Mutating a nanobody against a bacterial peptidase M48 domain-containing protein

Target sequence: MKFDHVFEYVEIESEYLKNILNDTLERISRYIDLEKLNLGPIKEMPTFSGEVAEVTENGWIVINSKQLQELEHHVAMAIIAHEIAHSYLEHYLDMMSDDGGLQNEKEADDQARKWGFDVDYFREVLGPPHSTEKLNNP

Starting nanobody (numbered sequentially, not by an antibody scheme): QVQLVESGGGLVQSGDSLRLSCTASGRTSTLLIMGWYRQAPGKRRELVADIFKSGRARYADSVKGRFTISRDNTKDTVYLQMNSLKPEDTAVYYCNAQLVEDVGAYWGKGTQVTVSS

Backbone model:
Amino acid sequence: MKFDHVFEYVEIESEYLKNILNDTLERISRYIDLEKLNLGPIKEMPTFSGEVAEVTENGWIVINSKQLQELEHHVAMAIIAHEIAHSYLEHYLDMMSDDGGLQNEKEADDQARKWGFDVDYFREVLGPPHSTEKLNNP
Amino acid sequence: QVQLVESGGGLVQSGDSLRLSCTASGRTSTLLIMGWYRQAPGKRRELVADIFKSGRARYADSVKGRFTISRDNTKDTVYLQMNSLKPEDTAVYYCNAQLVEDVGAYWGKGTQVTVSS
């Protein structure tokens, strides 16, 4: 993957996910210096929440590429940008929110819009944001 | 199959310093993240600081500038230097470790930190 260095750890096997991550990060690079971007670890696996993608309370970016690839390309890019925005804004550090994380979701949406992604259409496809679980104890 | 052993908790006064340590043992070859969470009575467990194998650290806003996390990868040990302690830092502090193959986490038993005013 072209931008592996922006993540602390990369576990991605599908060429689809590698390609859409490259496209998404290429667009983000128009607005910020990727060399200064310090994202957490990223892993291709089913999410704990059942969503297509998520950032866990431990700062992992988790992407279900099988579900993601069923979406239109520009929708999939917007979803990834939203998750990257969570990591960029360090939202995993503020899990004490009384609103269940809804402000963080709005901030991530706003950041993805600033990067030029079609967040409004992605919300038409997936629906409104959900509150995040504070603890992920299996 | 990782075990975490914490040390360094105690009772101190406001303004004091305290150093916590936590050593991981067992199958640690893929140990990616070590860190500290805390839980005060009646509150949710919250992240205090964590540190990646790379040495990159992350801090809760409430402790930035006062706490420093560090890691010795040769000993699989994480340290939390807590300076300028305040009564609101009173909590049970839990060591946390995360392996690359297990996004779920391993937890220590916790060590009590009590800061009197």

Every structure and outcome here is a computational prediction, and none has been confirmed by experiment.

1. Problem: Is Gln98Asn, in CDR3, predicted to improve binding to the target? Solution: Yes. The starting nanobody cannot be placed reliably on the target, whereas the mutant settles with Asn98 against target Asn58, forming a hydrogen bond. The shorter side chain may position its amide better. This becomes the best design so far.

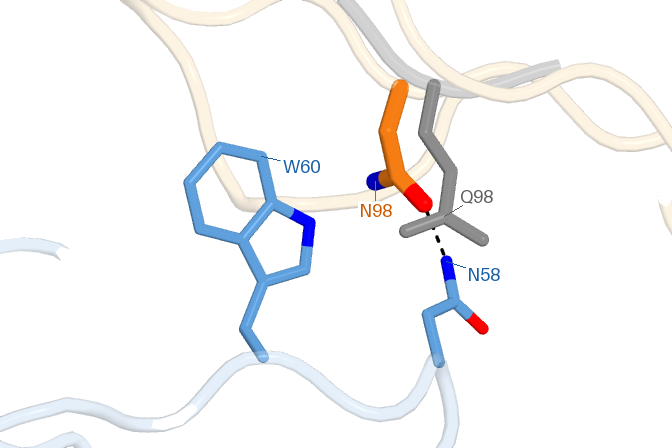
Gln98Asn near target Asn58 and Trp60, with the old side chain gray, the new one orange and target residues blue. Here and below, any dashes link polar atoms that lie close in one sampled model; the description keeps to bonds found in a majority of the models.

2. Problem: What is the predicted net effect of adding Val100Thr in CDR3? Solution: A net gain in predicted binding. Like valine, threonine rests against target Tyr9 and hydrogen-bonds through its backbone to target Lys43, while binder Asn98 gains a hydrogen bond to target Trp60. Threonine keeps the branched shape but adds a hydroxyl, which may help the loop settle. The mutation is kept.

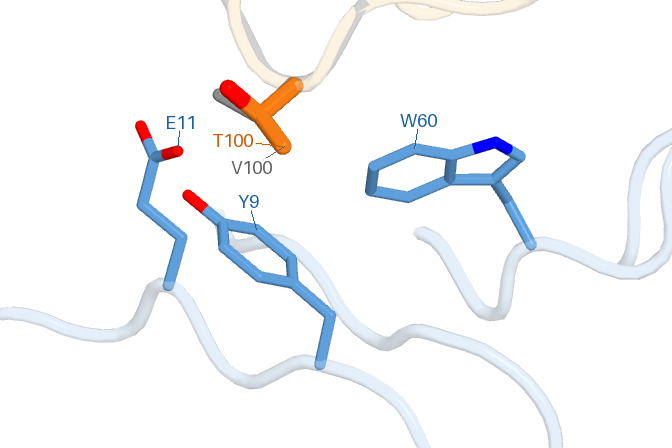
Val100Thr with target Tyr9, Glu11 and Trp60.

3. Problem: Is Ser54Gly, in CDR2, expected to strengthen binding? Solution: No, it is predicted to weaken it. Serine hydrogen-bonds to target Glu8, and glycine, lacking a hydroxyl, makes no lasting contact. Binder Tyr37 and Arg45 also lose their hold on target Glu57, suggesting a wider shift. Ser54 stays.

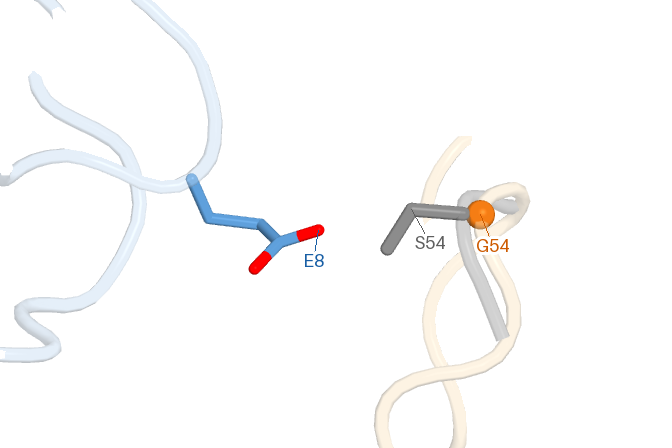
Ser54Gly with target Glu8.

4. Problem: Is a mutant with Arg56Glu and Arg58Ser in CDR2 and Thr100Val in CDR3 predicted to bind less well than the best design so far? Solution: Yes, much weaker binding is predicted, with no reliable placement. Binder Arg56 had formed a salt bridge with target Glu8, touched Asn38 and hydrogen-bonded to the Leu39 backbone. Binder Arg58 had met the target's Tyr92 and Asn58 backbone. Glutamate could repel Glu8 and serine has little reach, but the mutations' separate effects are unknown. None is kept.

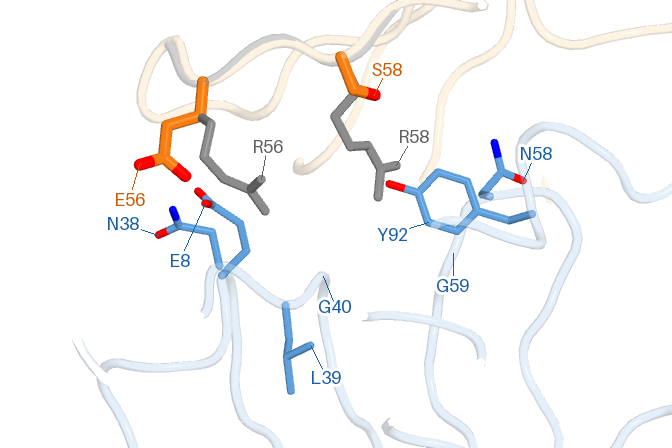
Arg56Glu and Arg58Ser, overlaid on the earlier design's pose, with target Glu8, Asn38, Leu39, Gly40, Asn58, Gly59 and Tyr92.

5. Problem: Is the CDR1 mutant Ile33Val predicted to be a stronger or weaker binder than the best design so far? Solution: Far weaker. Isoleucine lies against target Trp60, and with valine no dependable complex emerges. Losing one carbon may leave a gap beside the aromatic ring. Ile33 stays.

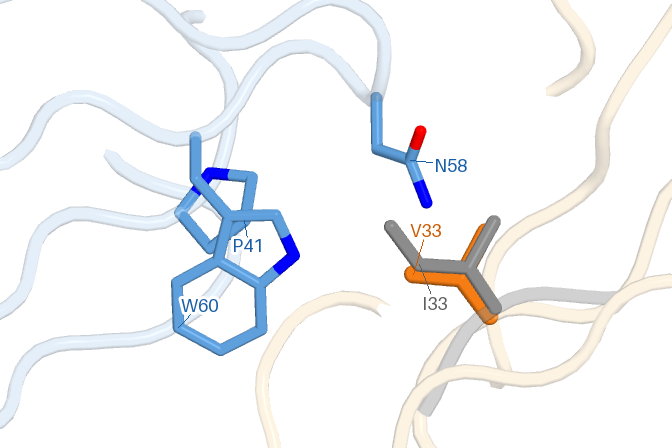
Ile33Val with target Pro41, Asn58 and Trp60.

6. Problem: True or false: Asp50Glu in CDR2 with Ala105Gly in CDR3 changes predicted binding very little. Solution: False; predicted binding improves. Both original residues only graze target Asn58. The longer Glu50 sits against it, while Gly105 has no regular contact. Binder Arg58 moves its hydrogen bond from the target's Asn58 backbone to its Asn38 backbone. Extra reach may help, though neither mutation is tested alone. Both are carried forward.

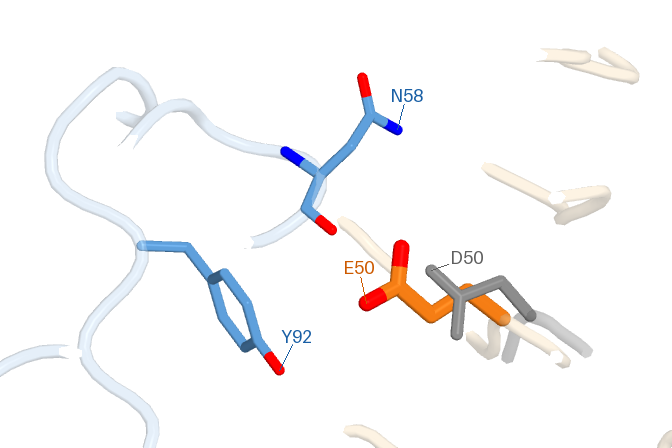
Asp50Glu with target Asn58 and Tyr92.

7. Problem: Does Leu32Ile in CDR1, with Ser54Gly and Tyr59Trp in CDR2, improve predicted binding? Solution: No, it makes predicted binding much worse. Position 32 keeps target Tyr9 and Trp60 but loses Pro41, Gly54 gives up the bond to target Glu8, and Trp59 gains only a glancing contact with target Leu93. Binder Arg44 also leaves target Met96. Ser54Gly was unfavorable alone and probably contributes, but the others' shares are unclear. The mutant is dropped.

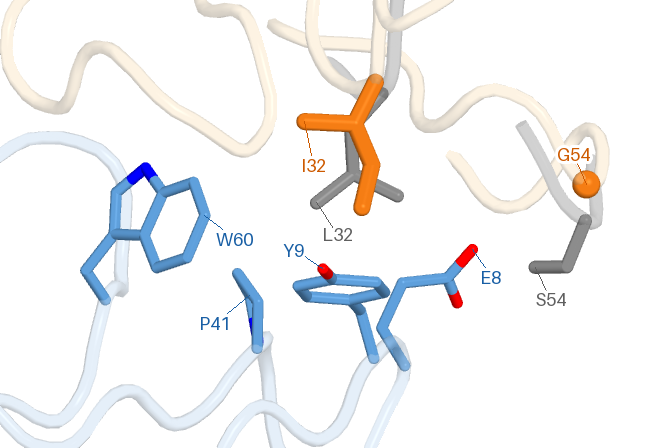
Leu32Ile and Ser54Gly with target Glu8, Tyr9, Pro41 and Trp60.

8. Problem: What is the predicted net effect of Lys53Val in CDR2? Solution: A net loss in predicted binding. Neither residue holds a contact with the target. Binder Asn98 loses its packing against target Asn58, while binder Arg56 and Glu101 gain hydrogen bonds to target Asn38 and Lys43, respectively. These mixed changes do not explain the result. The mutant is set aside.

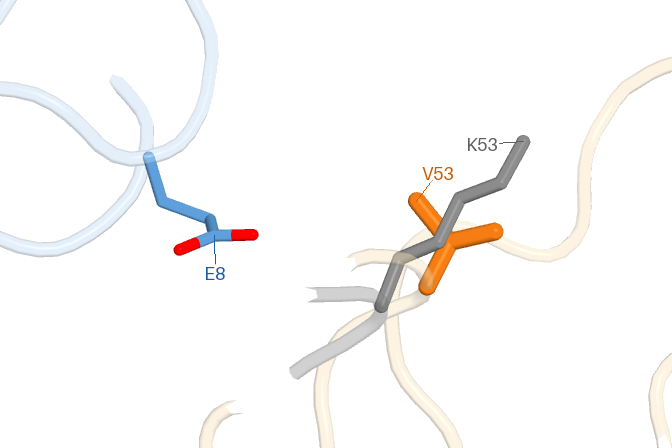
Lys53Val with target Glu8.

9. Problem: Is combining Leu32Ile, Lys53Val and the CDR3 mutation Gly104Glu expected to strengthen binding? Solution: Yes, a gain is predicted. Ile32 keeps leucine's contacts with target Tyr9, Pro41 and Trp60, and Val53 stays clear of the target. Where Gly104 brushed target Asn58, the longer glutamate lies against target Phe48. Binder Ile33 shifts from target Trp60 to Pro41 and Asn58, and binder Glu50 leaves Asn58 to hydrogen-bond with target Tyr92. This mutant alone cannot apportion the credit. All three mutations are kept.

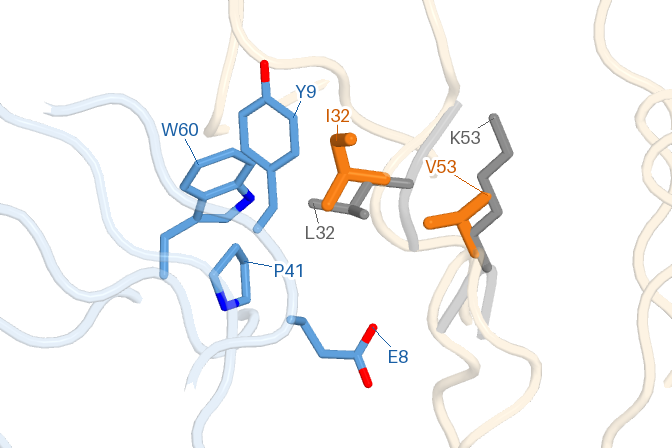
Leu32Ile and Lys53Val with target Glu8, Tyr9, Pro41 and Trp60.

10. Problem: Is the CDR2 mutant Phe52His expected to bind less well than the best design so far? Solution: Yes, far weaker binding is predicted. Phenylalanine covers target Glu8, Gly40 and Pro41, while the histidine mutant finds no trustworthy position. A smaller, more polar ring probably suits the glycine and proline surface poorly. Phe52 stays.

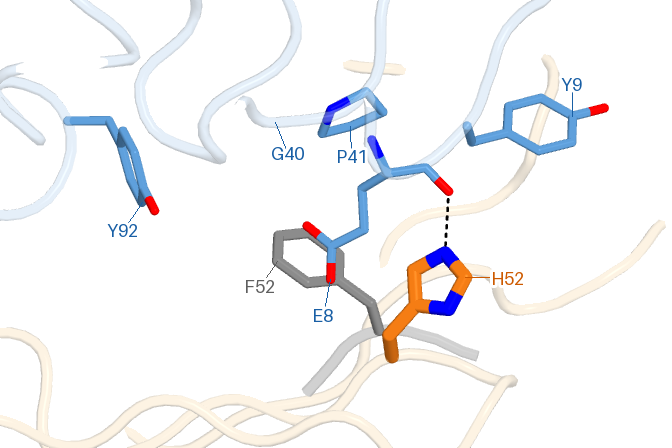
Phe52His with target Glu8, Tyr9, Gly40, Pro41 and Tyr92.

11. Problem: Is the Asn98Leu mutant expected to be a stronger or weaker binder? Solution: Much weaker, and its placement becomes uncertain. Leucine is similar in size, but its side chain cannot replace asparagine's hydrogen bond to target Trp60. Since glutamine also gave no settled complex, the site seems to need both polarity and short length. Asn98 stays.

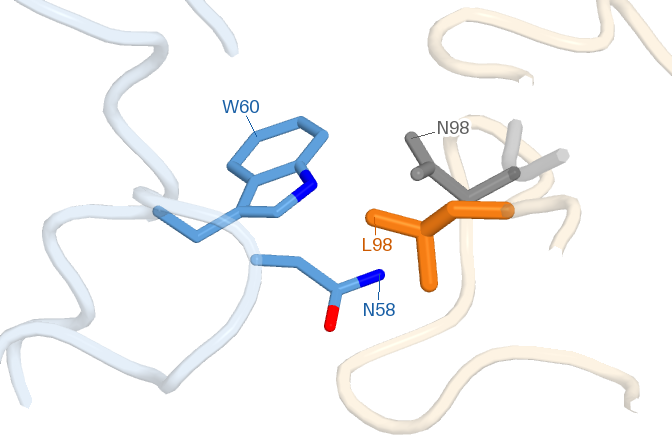
Asn98Leu with target Asn58 and Trp60.

12. Problem: True or false: Ile32Met with Thr100Met changes predicted binding very little. Solution: False; predicted binding deteriorates sharply. Met32 retains target Tyr9 and Trp60 but loses Pro41. Met100 still touches Tyr9 but lacks the backbone hydrogen bond to target Lys43. Long, flexible side chains may fit less well than compact, branched ones, though either mutation could be responsible. Neither is kept.

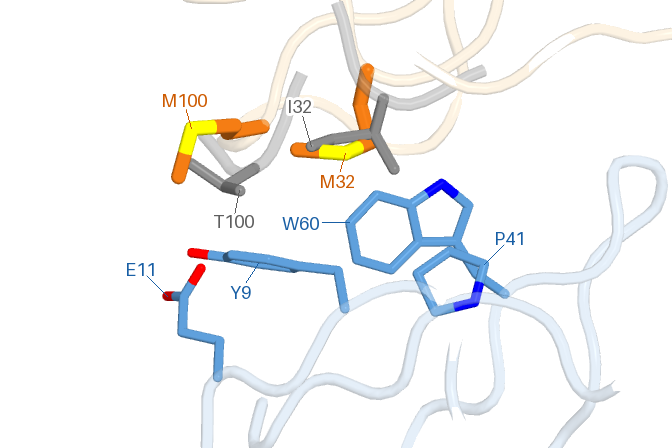
Ile32Met and Thr100Met with target Tyr9, Glu11, Pro41 and Trp60.

13. Problem: Does Ile32Leu alone improve predicted binding? Solution: No, it makes predicted binding far worse, although both residues touch target Tyr9, Pro41 and Trp60. Binder Ile33 slips from target Asn58 back to Trp60, and binder Glu50 and Arg56 lose packing against target Tyr92 and Glu8, respectively. A new salt bridge from binder Arg44 to target Glu133 does not compensate. Isoleucine's branching near the backbone may position its neighbors better in this design, and Ile32 stays.

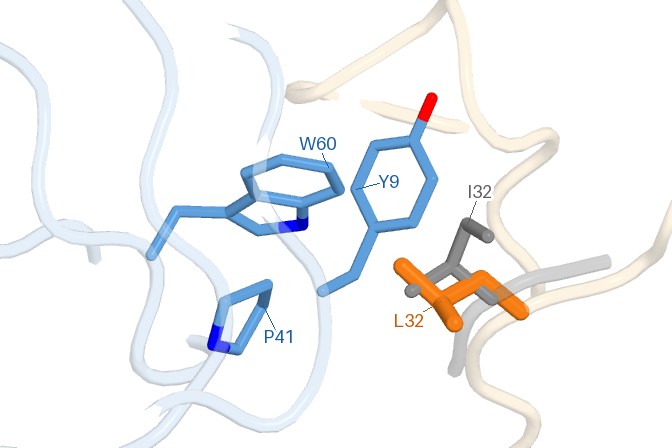
Ile32Leu with target Tyr9, Pro41 and Trp60.

14. Problem: What is the predicted net effect of Ile32Leu together with Tyr59Trp? Solution: A large net loss in predicted binding. Position 32 keeps its partners, and tryptophan, like tyrosine, only skims target Leu93. Binder Ile33 again trades target Asn58 for Trp60, and also loses Pro41. Ile32Leu alone could account for the decline, and the larger ring brings no evident rescue. Both mutations are discarded.

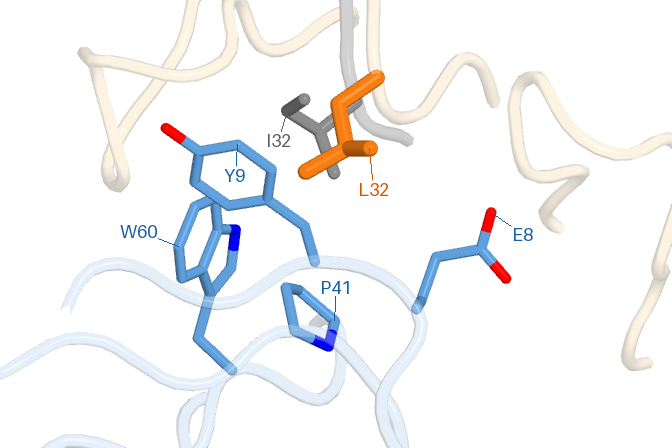
Ile32Leu with target Glu8, Tyr9, Pro41 and Trp60.

15. Problem: Is Leu99Tyr, in CDR3, expected to strengthen binding? Solution: No, it is predicted to weaken it. Either residue makes only slight contact with target Trp60, but binder Asn98 switches its hydrogen bond from Trp60 to target Asn58. The bulkier ring may disturb the loop without adding useful contact. Leu99 stays.

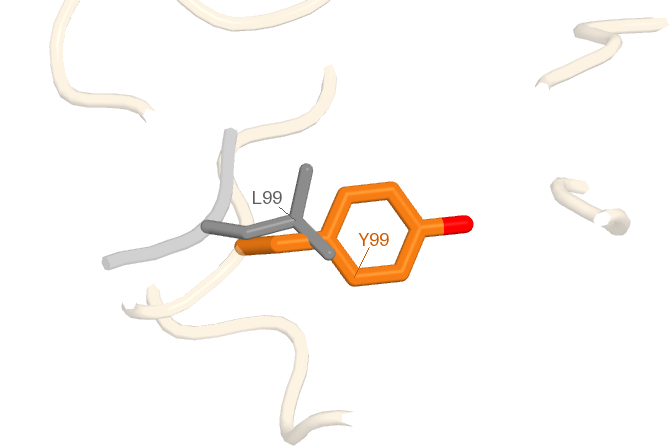
Leu99Tyr, with no target residue near enough to be drawn.

The best design overall is mutant 9, carrying Leu32Ile, Asp50Glu, Lys53Val, Gln98Asn, Val100Thr, Gly104Glu and Ala105Gly. It is predicted to bind far better than the start, with a confidently modelled interface.

Final sequence: QVQLVESGGGLVQSGDSLRLSCTASGRTSTLIIMGWYRQAPGKRRELVAEIFVSGRARYADSVKGRFTISRDNTKDTVYLQMNSLKPEDTAVYYCNANLTEDVEGYWGKGTQVTVSS

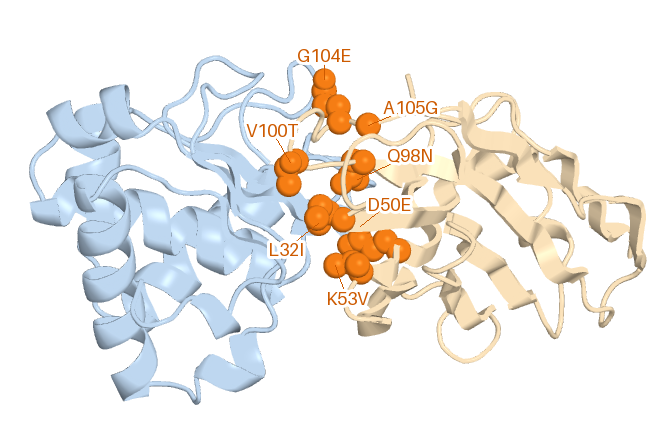
The whole final complex, with the target pale blue, the binder pale orange and side chains that differ from the start as orange spheres.

Against this target, the predictions favor closely fitted nonpolar side chains around its Tyr9, Pro41 and Trp60: isoleucine at binder positions 32 and 33, and phenylalanine at 52. In CDR3 they favor short polar residues, with Asn98 bonding to target Trp60 and Thr100 beside target Tyr9. Target Glu8 is best met by the hydroxyl of binder Ser54 and, on less direct evidence, the positive charge of Arg56.

Other modelled contacts were not tested individually. Binder Arg45 and Arg58 pair with target Glu57 and Glu90, respectively, binder Leu47 and Glu50 meet target Tyr92, and binder Val103 and Glu104 lie against target Phe48.

The predictions argue against shortening Ile33, making position 52 polar or 98 nonpolar, removing the Ser54 hydroxyl, replacing the CDR2 arginines and enlarging Leu99. Even isoleucine to leucine at position 32 carries a large predicted cost, so shape appears to matter as much as chemical class.